# Designing a minibinder for a plant TIR domain

The target is a TIR domain-containing protein from Pentapetalae, a group of flowering plants, and the sequence may cover just one of its domains.

Target sequence: MAGEDDDGDAVSSTPGGFRLRWDVFLSFRGEDTRATITKSLYEALKSRGVRVFLDDDGLDRGDDIAPSLLEAIDDSAAAIVVLSRRYADSRWCLEELAKICESSRRCLILPVFYQVDPSDVRRQRGPFSEHFSAHELQYGNAVVSRWRSAMAKVGGKAGYVCNSSR

Starting binder, 87 residues: QVKYIEFDNKKEGIEMIELYIAIVISKRYDPDSPQFKRALEILSNASSLSPEGRKFLLDKIESYFSEYPDDDDEEFREIIKKFLSKA

Here is the predicted structure of the unmutated complex.
Amino acid sequence: MAGEDDDGDAVSSTPGGFRLRWDVFLSFRGEDTRATITKSLYEALKSRGVRVFLDDDGLDRGDDIAPSLLEAIDDSAAAIVVLSRRYADSRWCLEELAKICESSRRCLILPVFYQVDPSDVRRQRGPFSEHFSAHELQYGNAVVSRWRSAMAKVGGKAGYVCNSSR
Amino acid sequence: QVKYIEFDNKKEGIEMIELYIAIVISKRYDPDSPQFKRALEILSNASSLSPEGRKFLLDKIESYFSEYPDDDDEEFREIIKKFLSKA
């Protein structure tokens, strides 16, 4: 019985980046961007060997945010947040965003404003007005205030504006 | 006062994002790691950016390194700045 290799999974993966499990957490509204800029970003980063956590939960979950999602946010070097017209329609996107913003000490935030105005994100106006009005009625003031603070924070960060001016 | 950079060209926007992520990776991993070496490979292509894109990235890099200073940063920062400053 050979006992030299008792930690059975110790050398199965290169430990580079052991301090963090993910290089990038990619937050997005699948309905708006999965087939467009989010796909392009994911494929480009992955082809460069970047470890990307792609959260495909922008749809009908019904339950609380999965614990593995919260761990992934805390174990990411950066979060790319693709803000699109229906991003704030999803309570799950807003919960992700709030967690990302609360973890910003270790997780750097890079907003990508996809066909939305950063000032509308920052002020929760334009396409986001009716989303937040509906959420206030459904979830109450305390929950929505936390989401509004996250939107204001991410909308105020230096980032990239992608207009489809074609 | 350039807080946001606009892209009509989605490919250039993605390249800018890749370069910024490479910088973040290079600060978070050991120089001997595969991730760090990969980050340097990505950064070697920074000359393909427009002059406007290079200036924006330089500004973000300066802000990032000022906020999170490290002893290893000086050589890395100089390589990036020299590479990004050339047209």

The site spans the target strand from Gly159 to Cys162, a hydrophobic surface including Leu41, Leu108 and Leu110, and a polar rim around Arg48. The binder pairs a strand with the target's and lays its first helix across the hydrophobic surface.

Every structure and outcome here comes from computation, and no affinity is measured. Each binder mutant is compared with the parent sequence, the best design up to that point.

## The Arg48 patch and the paired strand

Problem: What happens on changing serine 33 to glutamate and isoleucine 42 to tyrosine?

Solution: Predicted affinity falls, so the parent stays. Glu33 gives a previously unengaged loop position a salt bridge to target Arg19. In the second helix, Tyr42 still packs against target Arg48, hydrogen bonds to its backbone and reaches Val50. However, binder Ile25 loses target Val50 and binder Arg38 loses target Arg48, so the new contacts may displace useful ones.

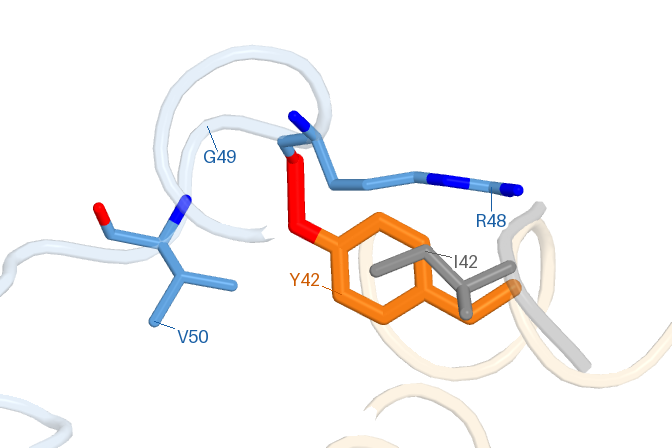
Isoleucine 42 (old side chain, gray) to tyrosine (new, orange), with target Arg48, Gly49 and Val50 (blue). Each close-up shows one of several predicted models, with close polar atoms joined by dashes; some don't hold up in repeat predictions, and the text doesn't count them.

Problem: How does the binder fare with tyrosine 4 to glutamate and isoleucine 17 to leucine?

Solution: It is predicted to bind far worse, and both mutations are dropped. On the binder strand, Glu4 gives up the tyrosine's packing against target Phe113 and its hydrogen bonds to Arg122 and the Gly155 backbone. In the first helix, Leu17 keeps its hydrophobic partners and adds target Val112. The lost ring is the likelier cause, though neither mutation is tested alone.

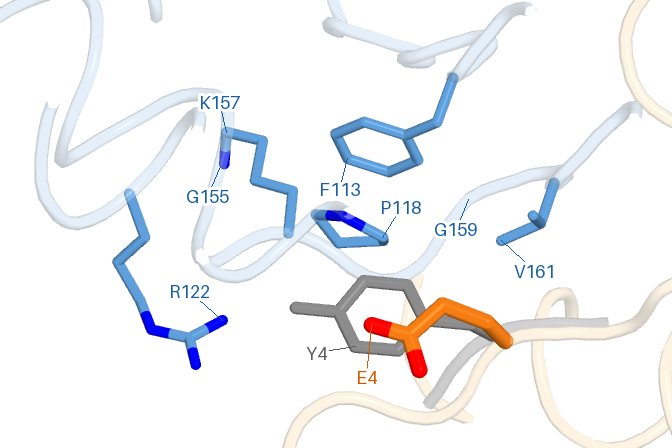
Tyrosine 4 to glutamate, with target Phe113, Pro118, Arg122 and Val161.

Problem: What does glutamate 18 to arginine do?

Solution: It is expected to reduce affinity and is not kept. Glu18, in the first helix, forms a salt bridge with target Arg48. Arginine puts a positive charge there instead, and repulsion probably outweighs its added packing against target Leu45.

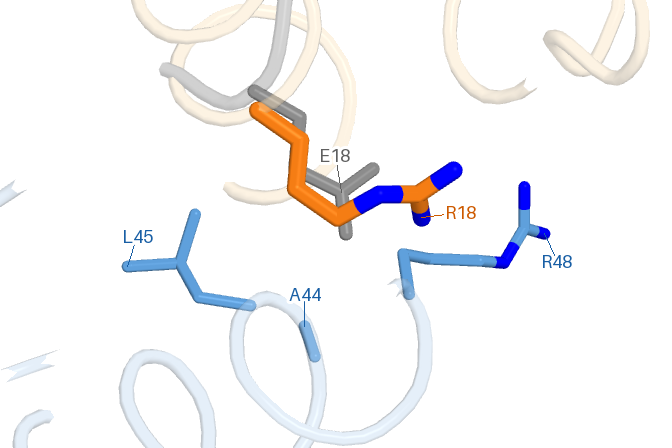
Glutamate 18 to arginine, with target Ala44, Leu45 and Arg48.

Problem: What follows from isoleucine 42 to valine?

Solution: The mutation is computed to be unfavorable, so isoleucine stays. Both side chains rest against target Arg48. Valine, one carbon smaller, may cover it less well, but the contacts show no clear cause.

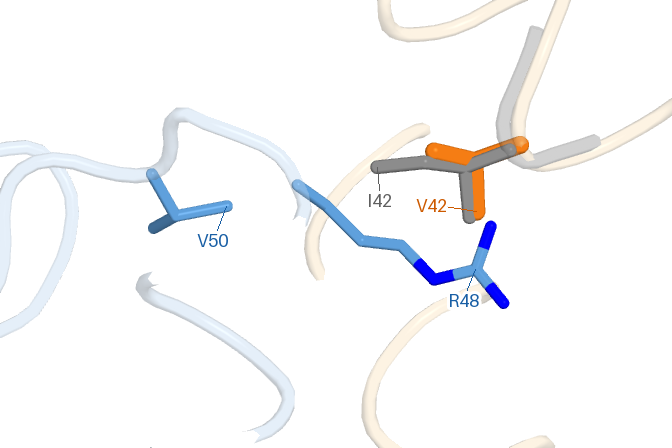
Isoleucine 42 to valine, with target Arg48 and Val50.

Problem: What about glutamate 18 to threonine?

Solution: Predicted affinity rises, and this mutant becomes the parent sequence. Thr18 packs against target Leu45 and Arg48, giving up Ala44 and the salt bridge. Binder Glu15 now pairs with target Arg48, and binder Glu67 with target Lys157. A compact, neutral residue seems to suit this spot while a neighbor supplies the charge.

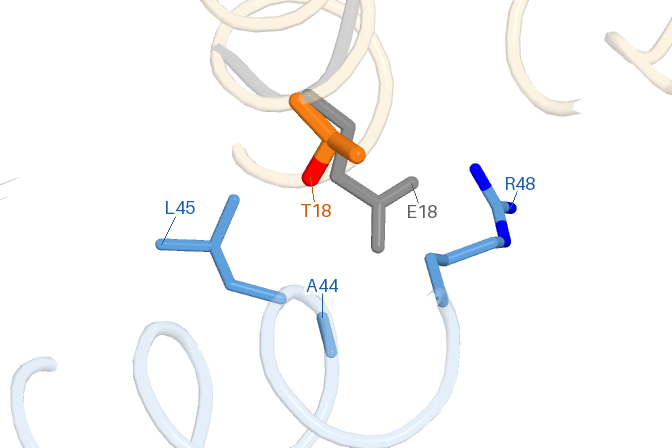
Glutamate 18 to threonine, with target Ala44, Leu45 and Arg48.

Problem: How does isoleucine 5 to phenylalanine affect binding?

Solution: It is expected to enhance affinity greatly and is carried forward. This strand position keeps its backbone hydrogen bonds to target Gly159 and Val161, while the new ring lies against Tyr160. Isoleucine also touches that tyrosine in the starting design, so the gain may reflect a better fit between aromatic rings.

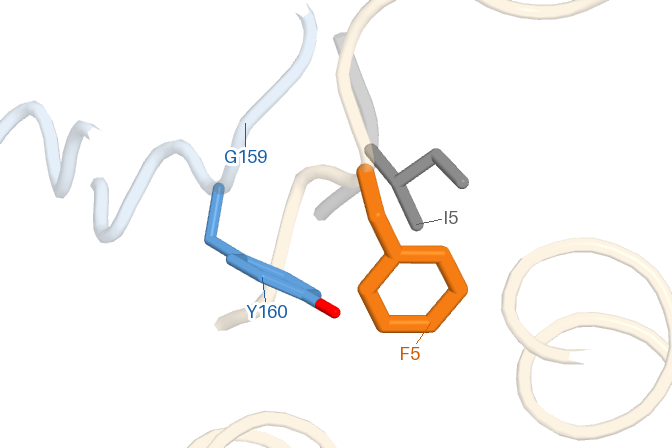
Isoleucine 5 to phenylalanine, with target Gly159 and Tyr160.

Problem: What comes of glutamate 15 to leucine?

Solution: The mutant is predicted to bind worse and is set aside. Leucine cannot replace the salt bridge from the first helix to target Arg48, and it finds no lasting partner. That charge pair probably matters now that binder position 18 is neutral.

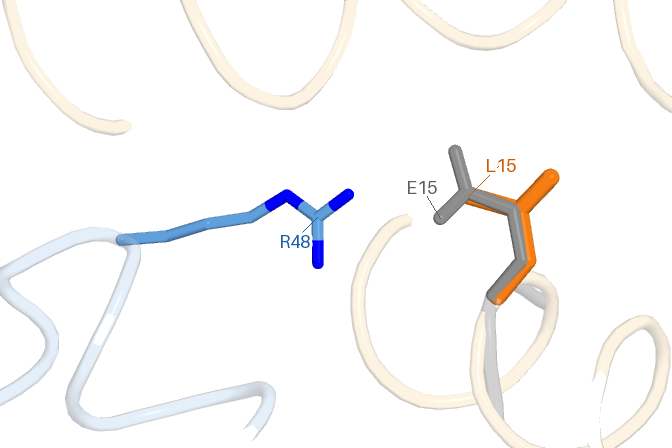
Glutamate 15 to leucine, with target Arg48.

Problem: What is the effect of phenylalanine 5 to methionine with isoleucine 17 to arginine?

Solution: Predicted affinity falls sharply, leaving the parent in place. Met5 retains the strand pairing and contact with target Tyr160 but has no ring. Arg17 loses target Leu110 and brings a charge between Leu41 and Tyr160, where shedding water is probably costly. Either mutation could contribute.

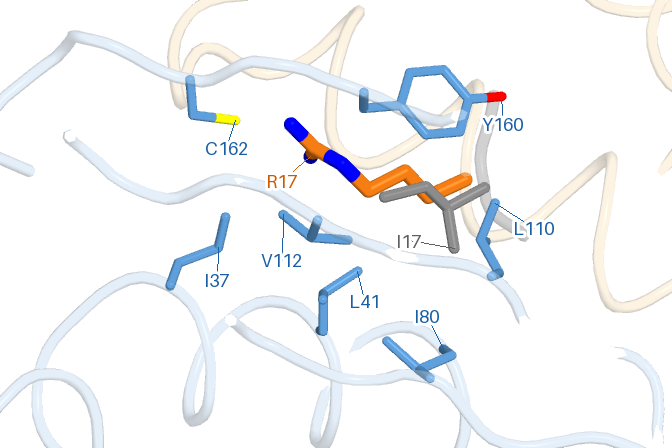
Isoleucine 17 to arginine, with target Leu41, Leu110 and Tyr160.

Problem: How do glutamate 6 to lysine and methionine 16 to glutamine fare together?

Solution: Predicted affinity is about the same, and neither is adopted. On the strand, Lys6 touches target Val161 just as glutamate does, suggesting that charge matters little there. In the first helix, Gln16 keeps the packing against target Tyr160 and adds a hydrogen bond to it.

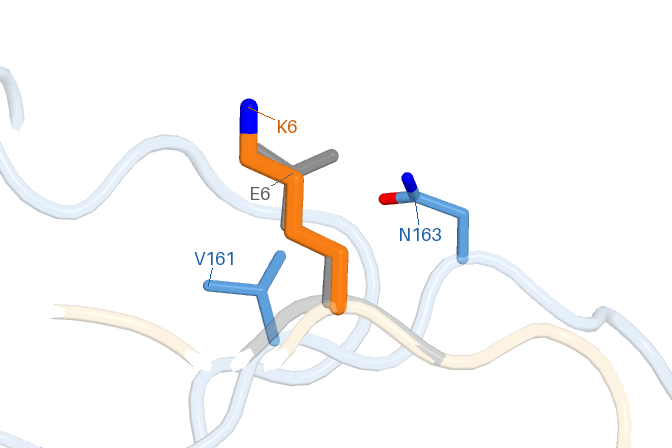
Glutamate 6 to lysine, with target Val161 and Asn163.

## The loops and the rim

Problem: What does tyrosine 68 to methionine do?

Solution: The mutation is computed to be roughly neutral, so the parent stays. Tyr68 reaches from a loop to target Arg106 and Leu108, whereas methionine settles on neither. These contacts apparently contribute little.

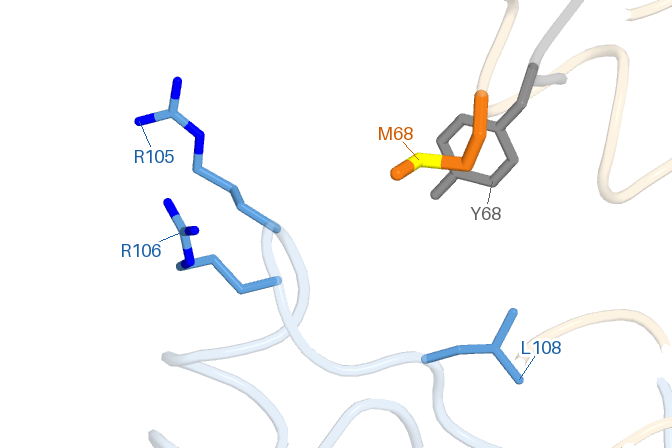
Tyrosine 68 to methionine, with target Arg105, Arg106 and Leu108.

Problem: What happens with serine 33 to proline?

Solution: It is expected to reduce affinity and is discarded. Neither residue holds a contact with the target, so the effect is presumably indirect. Proline restricts the loop backbone and may shift the first helix, where binder Ile17, Ile25 and Arg28 lose contacts while Ile21 gains some.

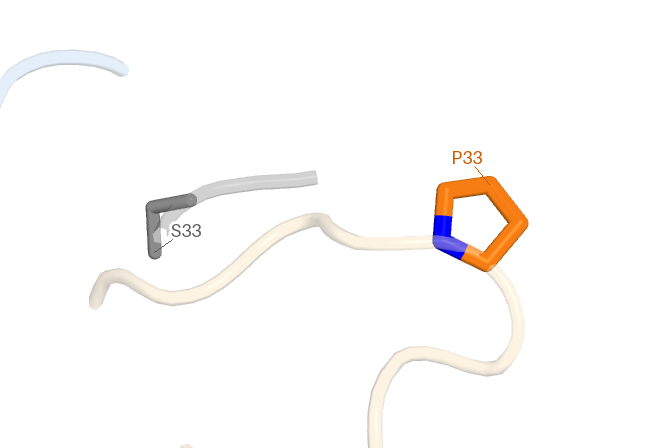
Serine 33 to proline, with the old binder overlaid on the new pose and no target residue near enough to draw.

Problem: How does aspartate 8 to serine compare?

Solution: Predicted affinity holds steady, and the parent is retained. In the loop after the strand, Asp8 only grazes target Asn163 and Ser164, while serine touches Arg166. This exchange at the target's tail seems too peripheral to matter.

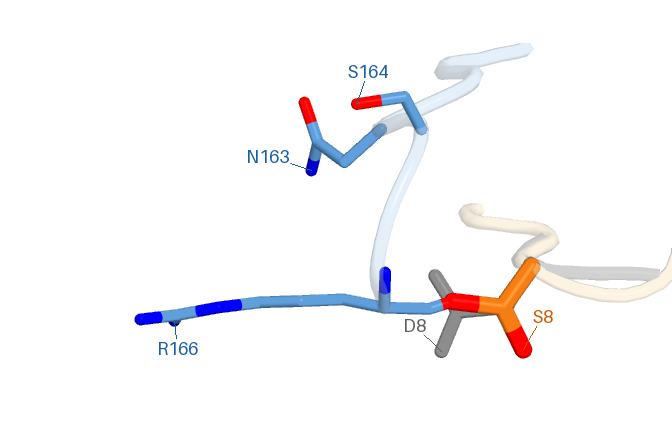
Aspartate 8 to serine, with target Asn163, Ser164 and Arg166.

Problem: What follows from arginine 28 to leucine?

Solution: The mutant is predicted to bind about as well and is not carried forward. At the end of the first helix, Arg28 hydrogen bonds to the backbones of target Ala77 and Arg106, but sits near the latter's positive charge. Leucine keeps only the packing against Ala77, so lost bonds and relieved repulsion may cancel.

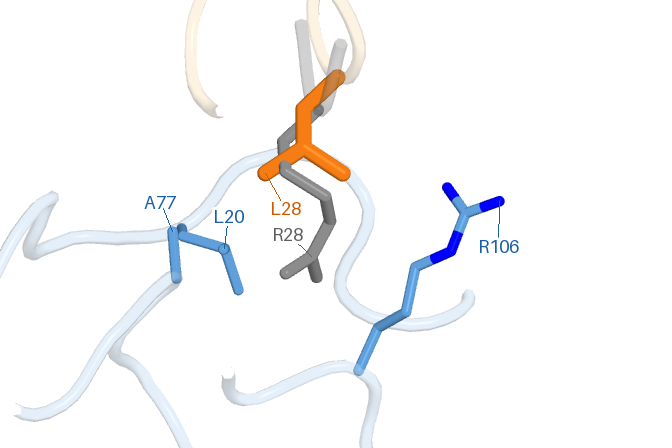
Arginine 28 to leucine, with target Leu20, Ala77 and Arg106.

Problem: What about tyrosine 68 to phenylalanine?

Solution: Predicted affinity is essentially unchanged, and tyrosine stays. Phenylalanine preserves the packing against target Arg106 and Leu108, so the hydroxyl appears dispensable.

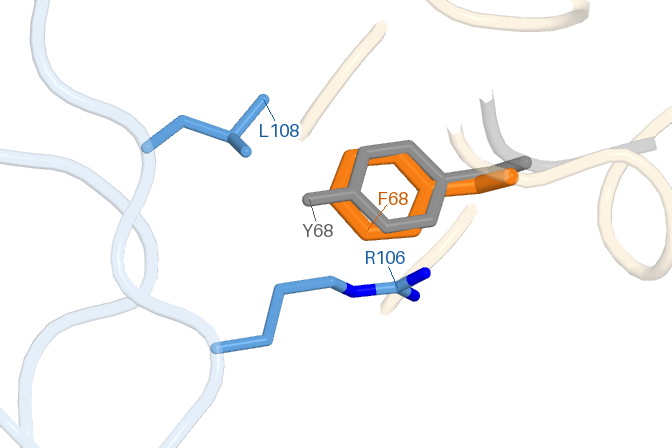
Tyrosine 68 to phenylalanine, with target Arg106 and Leu108.

## Around target Tyr160 and Arg48

Problem: What results from lysine 27 to arginine with phenylalanine 56 to tyrosine?

Solution: The pair is computed to be favorable and enters the parent sequence. Position 27 has no persistent target contact before or after. In the third helix, Tyr56 keeps its ring against target Tyr160 and adds a hydrogen bond to the Gly159 backbone. That bond is a plausible explanation, though the mutations are not tested separately.

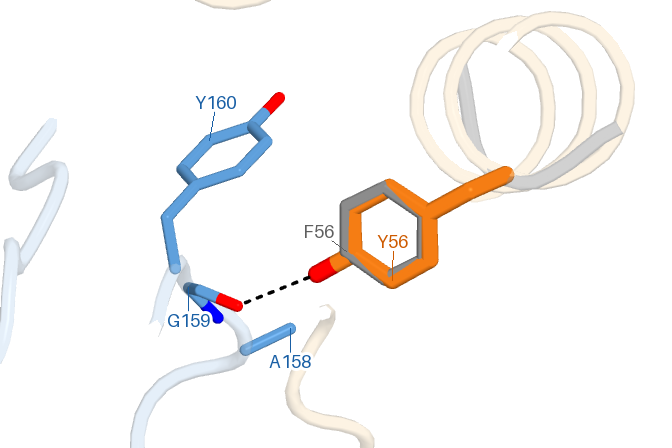
Phenylalanine 56 to tyrosine, with target Ala158, Gly159 and Tyr160.

Problem: How does the binder respond to isoleucine 42 to aspartate and asparagine 45 to glutamate?

Solution: Predicted affinity falls, and both are rejected. Asp42 gains a salt bridge to target Arg48, while Glu45 loses the asparagine's faint contact with it. Binder Glu15 and Thr18 both lose their hold on that arginine, so the new charge may simply draw it away from existing partners.

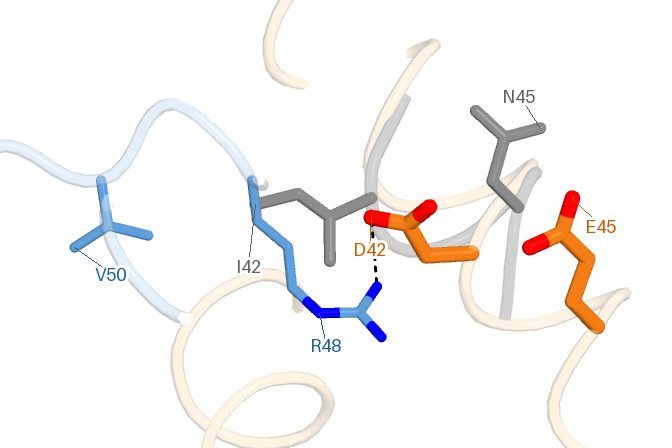
Isoleucine 42 to aspartate and asparagine 45 to glutamate, with target Arg48 and Val50.

Problem: What does phenylalanine 7 to isoleucine do?

Solution: It is expected to leave affinity much the same, so the parent stays. Just past the strand, Ile7 loses packing against target Val161 and Cys162 but keeps Tyr160 and the backbone hydrogen bond to Val161. Those remaining contacts seem sufficient.

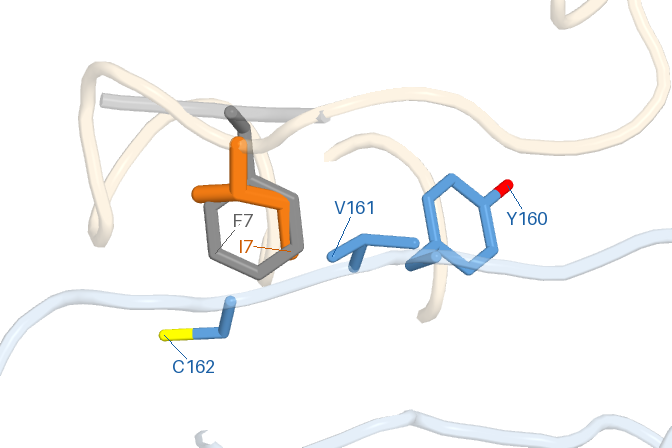
Phenylalanine 7 to isoleucine, with target Tyr160, Val161 and Cys162.

## What the target wants

The best design carries Phe5, Thr18, Arg27 and Tyr56. It is predicted to bind far better than the start, with a confidently modelled interface.

Final sequence: QVKYFEFDNKKEGIEMITLYIAIVISRRYDPDSPQFKRALEILSNASSLSPEGRKYLLDKIESYFSEYPDDDDEEFREIIKKFLSKA

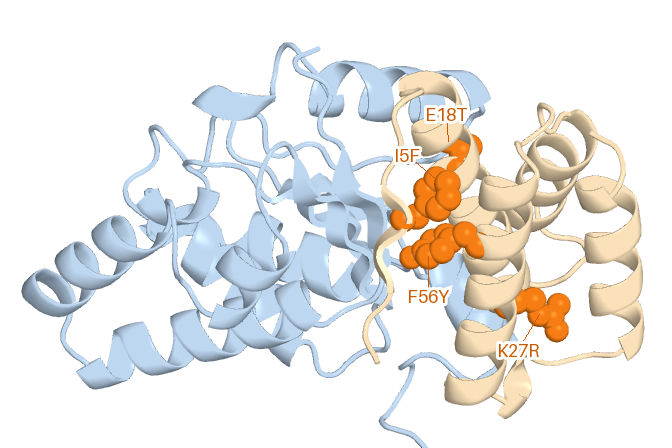
The final complex, with the target pale blue, the binder pale orange and side chains that differ from the start as orange spheres.

The predictions favor a strand paired with target Gly159 and Val161, with aromatic binder residues around it. Phe5 against target Tyr160 has the strongest support. Tyr4, reaching target Phe113 and Arg122, and Tyr56, bonding to the target strand, also look valuable, though each is changed only alongside another mutation. Binder Ile14, Ile17 and Ile21 cover the hydrophobic surface, where nonpolar side chains appear best suited.

Around target Arg48, the predictions favor an acidic residue at binder position 15, a small neutral one at 18 and isoleucine at 42. Binder positions 7, 8, 28 and 68 tolerate the replacements tried, as do 6 and 16 together. The models argue against a positive charge at 18, proline at 33 and, less certainly, charges at 4 or 17 or extra acids competing for target Arg48.